The target is a phosphohydrolase from Geosporobacter, possibly a single domain of it: MSIPSRKAALEMLLEAGQRNPGPWVEHSLNVAKAAEAIAKAYTKLDAEKAYILGCLHDIGRREGKTKLRHIIDGYDYLMKKGCTECARICLTHSFLLKDVEEALAENDCTDAETAFIQDFITKINYDDYDHLIQLCDGLALPSSLCIIEKRLVQNAIKKGVNELSVHKWKKELELKTYFEEQIGQSIYRLLPEFADSIYQ

The starting binder is a nanobody: QVQLQESGGGLVQPGGSLRLSCAASGSTSSIYAMGWYRQAPGKQREQVATIGRFGTTDYADSVKGRFTISRDNAKNTVYLQMNSLKPEDTAVYYCNAGSKVDGRPKTESWGQGTQVTVSS

Backbone model:
């Protein structure tokens, strides 16, 4: 099976959070919530699948407070479970430009692991689910959902920028526009938490 | 395309140890995970331990702390170190490898099984 049931995905996330407690668990649930809401409005996508992919996208953080390697650890974990579509999302969700250098996190992968990641994202053709989780990862704070514009500024302040950052921001805003065109409204109208983020 | 050769089973007293080995051959570069499963008479086959291509491990609750899975990438071999064996561990142990080649469905390969018997 390429994706688990919703129940199984939530059990895997709960077990992972017991193994390594932290705000990443609630972040994952917020990504799942946003992805589900967009997929309900965009009939080409399966909302249950969108939820599950969001729920598990950061599952590699179960291995500890790792930096970039959480994407490879999540891939490894989910491939072992036979959840190959979820494993794909672990690798693709961070690389809107298909370039490992766009990540701001410290690269704690080996050279061989980095080459594997780069080869994987170079060869793969991103689909709407890859793009959906890429967008929703940018909409989720640890404890809430947030408009993308505020999240991009907060990330730049917290993590700094590199020479790919503006290209990545442009792509992220293009993804927002793409999904809004498909659903005929602002994604910010889909859940009240987006508007609420403005008042914080 | 992946062949698995198991070894290391046998008869052991409660509290004893055994080390299972599983050597993979053939299209080994396509292997994304290897592991051990077991089946006792009258029961369903269950996962015992798995190890991913990049070293993540997973264990059944019943064996945590007693069994250790490891991998020698140079030899394409996985090992299952089984310590503090109990009569409940008596089963046929099967090696499994999952493979994926781009553009093809994933596949699984199974060993023939090796008997582990823990005499009471």
């Amino acid at each position: 099976m390429s994706i688990p049931s919703r129940k199984a995905a939530l059990e895997m996330l709960l077990e992972a959070g017991q193994r390594n407690p932290g705000p990443w668990v609630e972040h994952s649930l917020n990504v799942a919530k946003a992805a589900e809401a967009i997929a309900k409005a965009y009939t080409k996508l399966d909302a249950e699948k969108a939820y599950i992919l969001g729920c598990l996208h950061d599952i590699g953080r179960r291995e500890g407070k790792t930096k970039l390697r959480h994407i490879i650890d999540g891939y490894d974990y989910l491939m072992k479970k036979g959840c190959t579509e979820c494993a794909r999302i672990c690798l693709t969700h961070s690389f809107l430009l298909k370039d490992v250098e766009e990540a701001l996190a410290e690269n704690d992968c080996t050279d061989a692991e980095t080459a594997f990641i780069q080869d994987f994202i170079t060869k793969i053709n991103y689909d709407d689910y890859d793009h959906l989780i890429q967008l929703c990862d940018g909409l989720a704070l640890p404890s809430s959902l947030c408009i993308i514009e505020k999240r991009l500024v907060q990330n730049a302040i917290k993590k700094g920028v590199n020479e790919l950052s503006v290209h990545k921001w442009k792509k992220e805003l293009e993804l927002k526009t793409y999904f809004e065109e498909q659903i005929g409204q602002s994604i910010y109208r889909l859940l009240p938490e987006f508007a609420d983020s403005i008042y914080q | 395309q992946v062949q698995l050769q198991e070894s290391g089973g046998g008869l052991v007293q409660p509290g004893g140890s055994l080390r299972l080995s599983c050597a993979a051959s053939g299209s080994t570069s396509s292997i994304y995970a290897m592991g051990w499963y077991r089946q006792a008479p009258g029961k369903q086959r269950e996962q015992v331990a798995t190890i991913g291509r990049f070293g993540t491990t997973d264990y059944a609750d019943s064996v945590k702390g007693r069994f250790t899975i490891s991998r020698d990438n140079a030899k394409n071999t996985v090992y299952l170190q089984m310590n503090s064996l109990k009569p409940e561990d008596t089963a046929v142990y099967y090696c499994n490898a999952g493979s994926k080649v781009d553009g093809r469905p994933k596949t699984e390969s199974w060993g023939q099984g090796t008997q582990v018997t823990v005499s009471s």

The site is mostly helical. It centres on the target's stretch from Ile72 to Lys80, which mixes hydrophobic side chains (Ile72, Tyr75, Met79) with charged ones (Asp73, Asp76, Lys80), and extends to Arg62, Glu63, Thr84, Glu113 and Phe116. Residues are numbered sequentially along each chain, with no antibody numbering scheme. All structures and effects here come from comparing computer predictions, and none is measured. Each design is judged against the parent sequence, meaning the best one so far.

What does A33D + F54D do in the binder's CDR1 and CDR2?

Result: The design ranks far worse. In the parent, Ala33 rests against target Lys80, while Phe54 nestles among target Ile72, Tyr75, Asp76, Glu113 and Phe116 and hydrogen bonds to Asp76 through its backbone. With both aspartates, the model cannot place the binder reliably. Trading the ring for a negative charge beside acidic residues looks costly, but either substitution could be responsible.

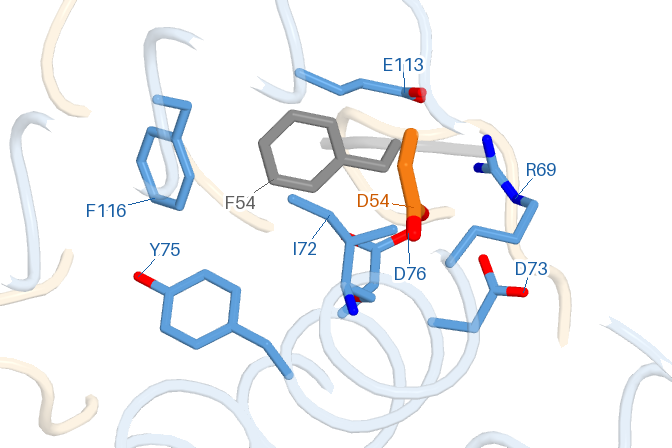
F54D overlaid on the parent's pose, with the old side chain gray, the new one orange and target residues, including Ile72, Tyr75, Asp76 and Phe116, blue. Only one of the repeated predictions is pictured each time, with dashes for its possible hydrogen bonds; the text counts only contacts that most of the models share.

How does G52A, in CDR2, fare?

Result: Predicted binding is greatly reduced. Binder Gly52 only grazes target Asp76 and Lys80, yet adding a methyl group leaves no dependable complex. There may be no room for a side chain, or the loop may need a backbone shape that glycine adopts most easily.

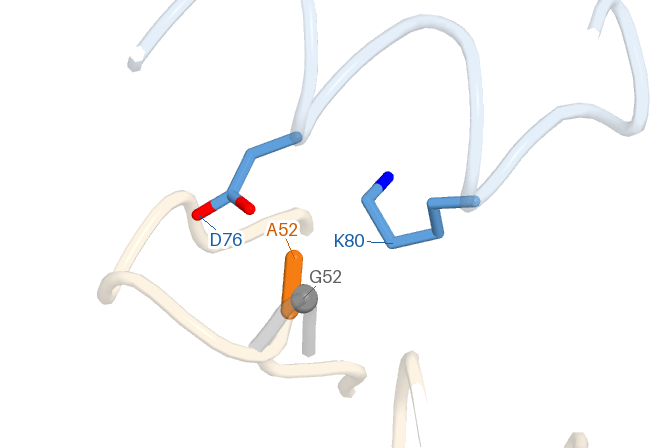
G52A with target Asp76 and Lys80.

What happens with A33D alone?

Result: This substitution is expected to hurt badly. Aspartate might seem a natural partner for target Lys80, but the binder loses its defined position. Ala33 probably offers a snug nonpolar surface where a carboxylate is hard to bury. Since A33D is so damaging by itself, the earlier pair says little about F54D.

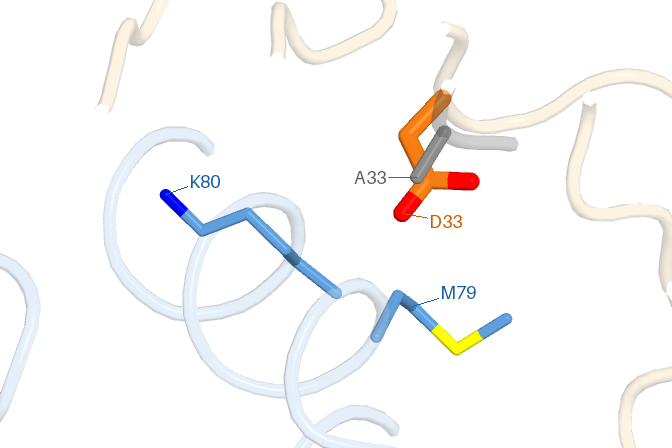
A33D with target Met79 and Lys80.

What is the effect of R104L in CDR3?

Result: The design ranks better, and R104L enters the parent sequence. Neither arginine nor leucine holds a lasting contact with the target, so contacts do not explain the gain. An indirect effect on the loop is possible.

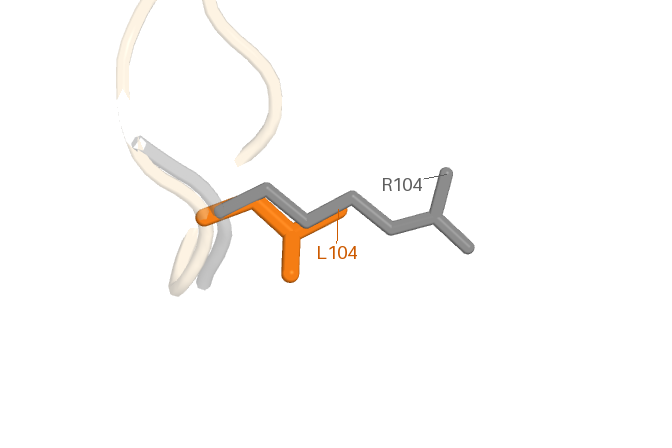
R104L, with no target residue near enough to be drawn.

How does the CDR2 pair G52I + T56A compare?

Result: By the model, it is much less likely to bind, and its placement becomes uncertain. The parent's Thr56 lies against target Glu63, Asp73 and Asp76, and hydrogen bonds to Asp76 and Lys80 through both backbone and side chain. Alanine lacks the hydroxyl for this. However, isoleucine adds bulk where even alanine is poorly tolerated, so the cost of T56A cannot be separated.

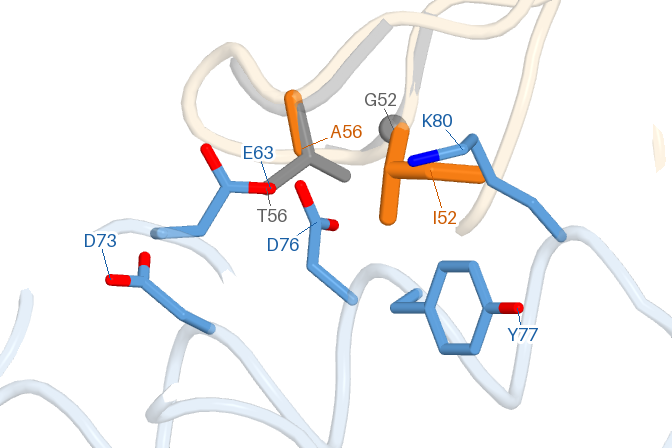
G52I + T56A overlaid on the parent's pose, with target Glu63, Asp73, Asp76 and Lys80.

What does G52S do?

Result: It ranks far below the parent. Serine is small and could in principle hydrogen bond to target Asp76 or Lys80, but no convincing complex forms. With polar and nonpolar replacements faring alike, the difficulty seems to be having a side chain here at all.

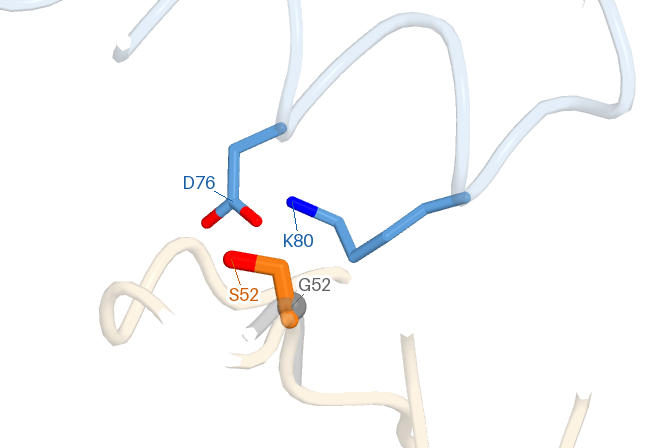
G52S overlaid on the parent's pose, with target Asp76 and Lys80.

What follows from F54I + K100L, in CDR2 and CDR3?

Result: Predicted binding falls steeply, and the model settles on no clear arrangement. Isoleucine keeps position 54 hydrophobic but lacks the broad ring that meets target Tyr75 and Phe116. Leucine removes the charge of binder Lys100, which lightly brushes target Met79. The lost ring is a plausible cause, though this design does not isolate it.

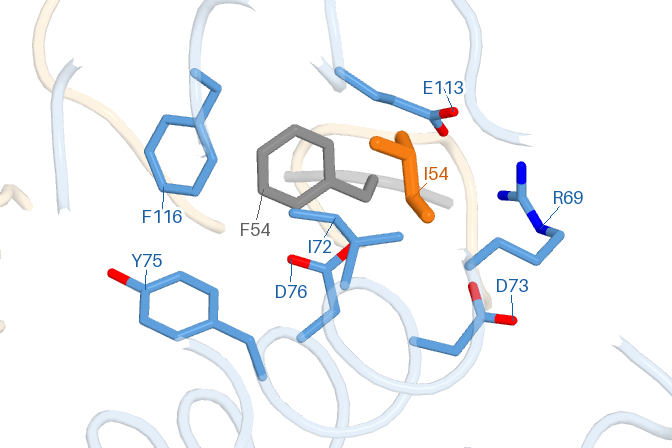
F54I with target Ile72, Tyr75, Asp76, Glu113 and Phe116.

How does D102Q, in CDR3, affect the design?

Result: It is expected to hurt, so the parent keeps Asp102. Both side chains make only glancing contact with target Lys123. The aspartate may supply a loose attraction to that lysine which neutral glutamine cannot.

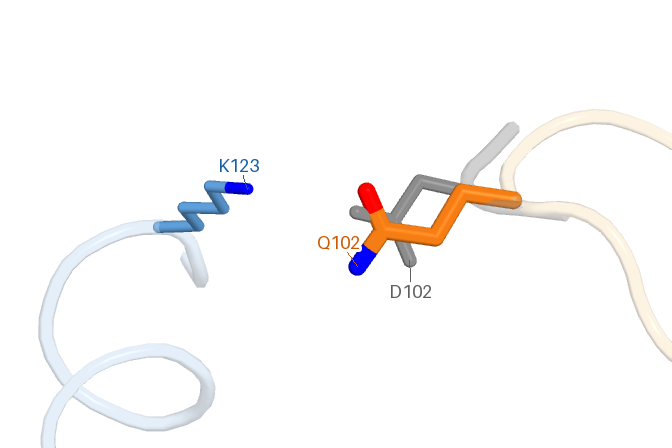
D102Q with target Lys123.

What comes of R53K + T57Q in CDR2?

Result: Predicted binding is improved, and both substitutions are carried forward. Binder Lys53 keeps the backbone hydrogen bond to target Asp76 but gives up the arginine's contact with Phe116. Gln57 skims target Lys80, as threonine does, and its longer side chain also just reaches Arg19. These small shifts do not show which substitution helps, but they suggest that position 53 can do without touching Phe116.

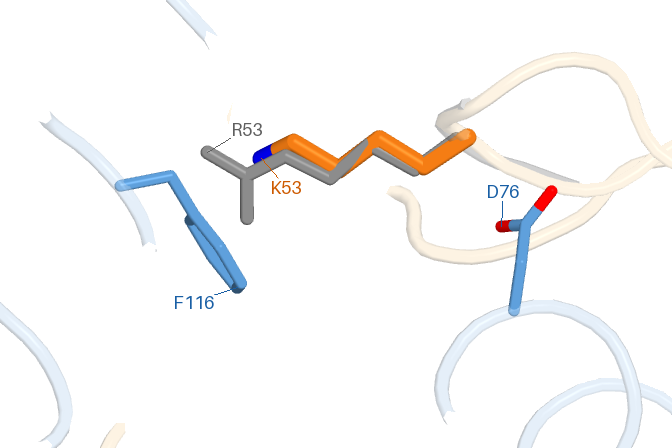
R53K with target Asp76 and Phe116.

Where does K106I, in CDR3, leave the binder?

Result: The model finds it more likely to bind, and it becomes the parent sequence. Lys106 hydrogen bonds to the backbone of target Gly82 and lies against Thr84. Isoleucine loses the bond and keeps the Thr84 contact. A compact nonpolar side chain may suit the threonine's methyl group better, and an exposed hydrogen bond from a flexible lysine is often worth little.

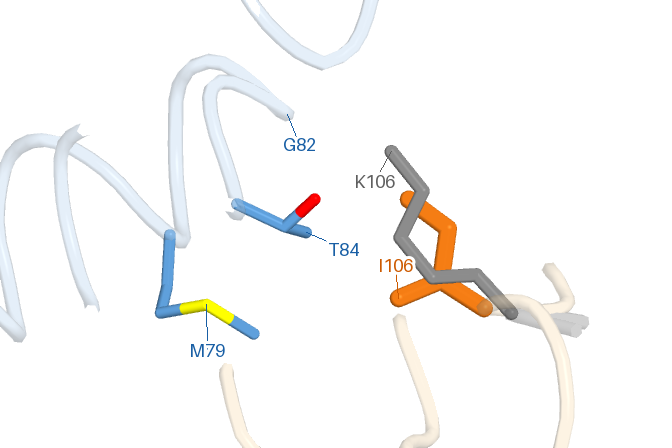
K106I with target Met79, Gly82 and Thr84.

What does Y32L do in CDR1?

Result: The design ranks much worse. Binder Tyr32 leans on target Met79, and with leucine there the binder has no reliable placement. Methionine often sits well against aromatic rings, so a hydrophobic side chain alone may be insufficient. The tyrosine could also support the nearby loops.

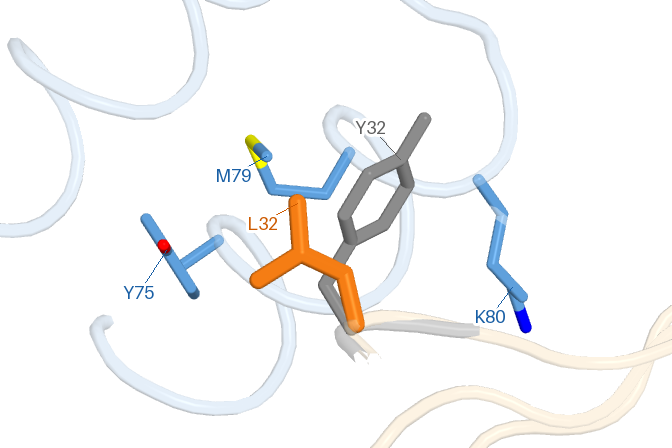
Y32L overlaid on the parent's pose, with target Tyr75, Met79 and Lys80.

How does G52Q + I106T fare?

Result: A large drop in binding is predicted, with no trustworthy complex. Glutamine puts a long side chain at binder position 52, next to target Asp76 and Lys80, while threonine shrinks the nonpolar surface facing target Thr84. The single substitutions of Gly52 suggest that G52Q could account for this, leaving the effect of I106T unknown.

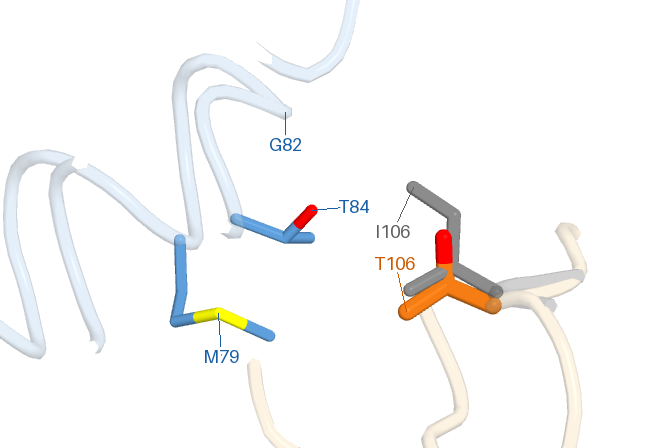
I106T overlaid on the parent's pose, with target Met79, Gly82 and Thr84.

What about G52L + Q57V?

Result: This pair is expected to hurt severely, and the binder's position is again unresolved. Valine cannot offer the polar reach of Gln57 toward target Arg19 and Lys80, but those contacts are faint. Leucine crowding the space beside target Asp76 and Lys80 is the likelier cause.

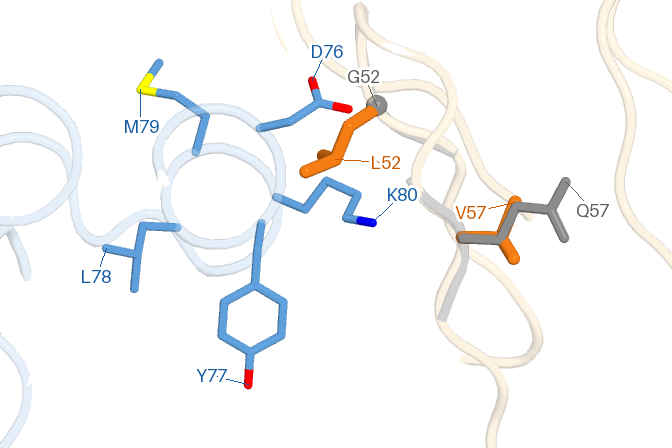
G52L + Q57V overlaid on the parent's pose, with target Asp76, Tyr77 and Lys80.

What is the effect of Y32L + D58R, in CDR1 and CDR2?

Result: It is far less likely to bind, by the model, which finds no firm docking. Binder Asp58, paired with target Lys81 at the start, forms salt bridges with Arg62 and Lys80 in the current parent and touches Tyr77. Arginine would bring positive charge into this basic patch. That looks unfavorable, but Y32L is already very damaging alone, so the reversal's own cost is unknown.

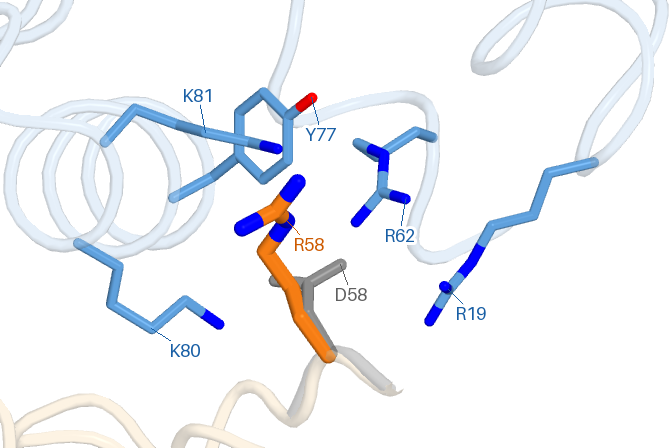
D58R overlaid on the parent's pose, with target Arg62, Tyr77, Lys80 and Lys81.

How does T50V + K53E, in CDR2, compare?

Result: The design ranks better, and both substitutions join the parent sequence. Binder Thr50 hardly meets target Lys80, whereas the similarly shaped, nonpolar valine settles against it, perhaps favoring the lysine's hydrocarbon stem. Glu53 retains the backbone hydrogen bond to target Asp76 despite the reversed charge, as arginine and lysine do before it. The closer contact at position 50 is suggestive, but neither substitution is tested alone.

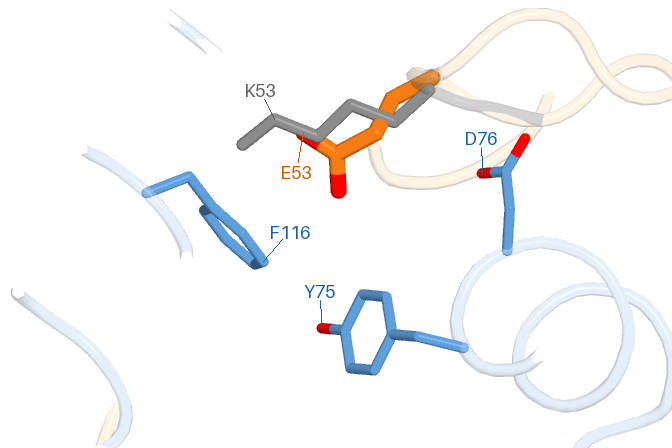
K53E with target Tyr75, Asp76 and Phe116.

What happens with G52F + T56Y?

Result: Predicted binding is sharply reduced, and no credible complex emerges. Phenylalanine fills the position where only glycine has been tolerated. Tyrosine keeps a hydroxyl at binder position 56, but probably holds it too far out to reproduce the threonine's bonds to target Asp76 and Lys80. Either ring could disrupt the fit.

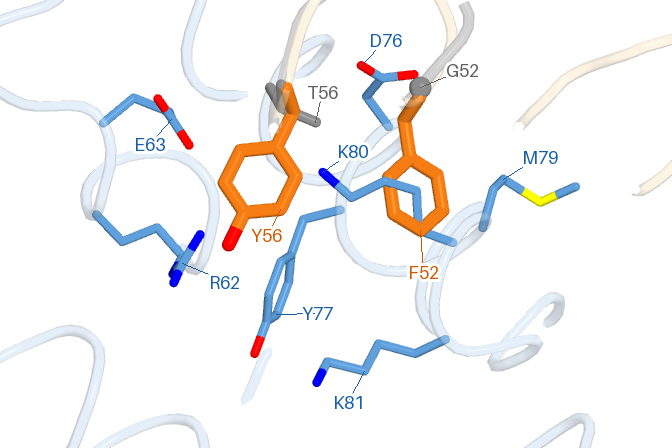
G52F + T56Y overlaid on the parent's pose, with target Glu63, Asp76, Tyr77 and Lys80.

The best design overall carries T50V + R53E + T57Q + R104L + K106I relative to the start. It ranks far better than the starting nanobody, and its interface is predicted with confidence.

Its sequence is: QVQLQESGGGLVQPGGSLRLSCAASGSTSSIYAMGWYRQAPGKQREQVAVIGEFGTQDYADSVKGRFTISRDNAKNTVYLQMNSLKPEDTAVYYCNAGSKVDGLPITESWGQGTQVTVSS

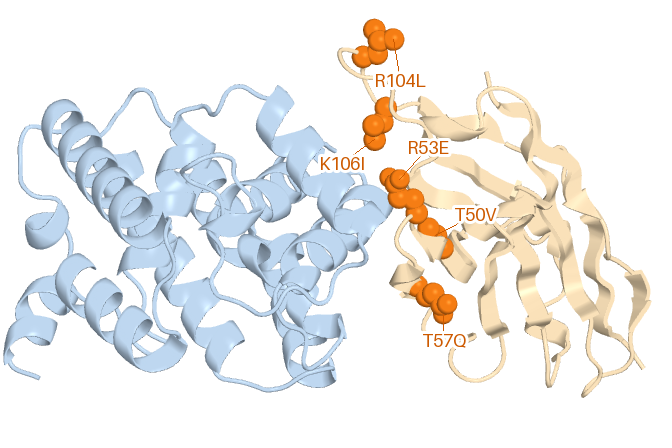
The whole final complex, with the target pale blue, the binder pale orange and the side chains that differ from the start shown as orange spheres.

For this target, the predictions favor a CDR2 that fits closely around target Asp76 and Lys80. The backbone of binder residues 53 to 56 hydrogen bonds to Asp76, with glycine at 52 and a flexible choice of charge at 53. Aromatic Phe54 covers the target's Ile72, Tyr75 and Phe116, the hydroxyl of Thr56 bonds to Asp76 and Lys80, and acidic Asp58 pairs with Arg62 and Lys80. Keeping these side chains is supported mainly by their contacts, since none is varied alone.

Around that core, the model favors aromatic Tyr32 against target Met79, small nonpolar Ala33 against Lys80 and hydrophobic Ile106 against Thr84, along with Asp102 near target Lys123 and Leu104 away from the target. In the best design, binder Val50 also rests on Lys80, and binder Lys100 hydrogen bonds to Tyr75 and touches Met79. The clearest things to avoid, by prediction, are any side chain at binder position 52, aspartate at 33 and leucine in place of the ring at 32, followed by glutamine in place of the acid at 102.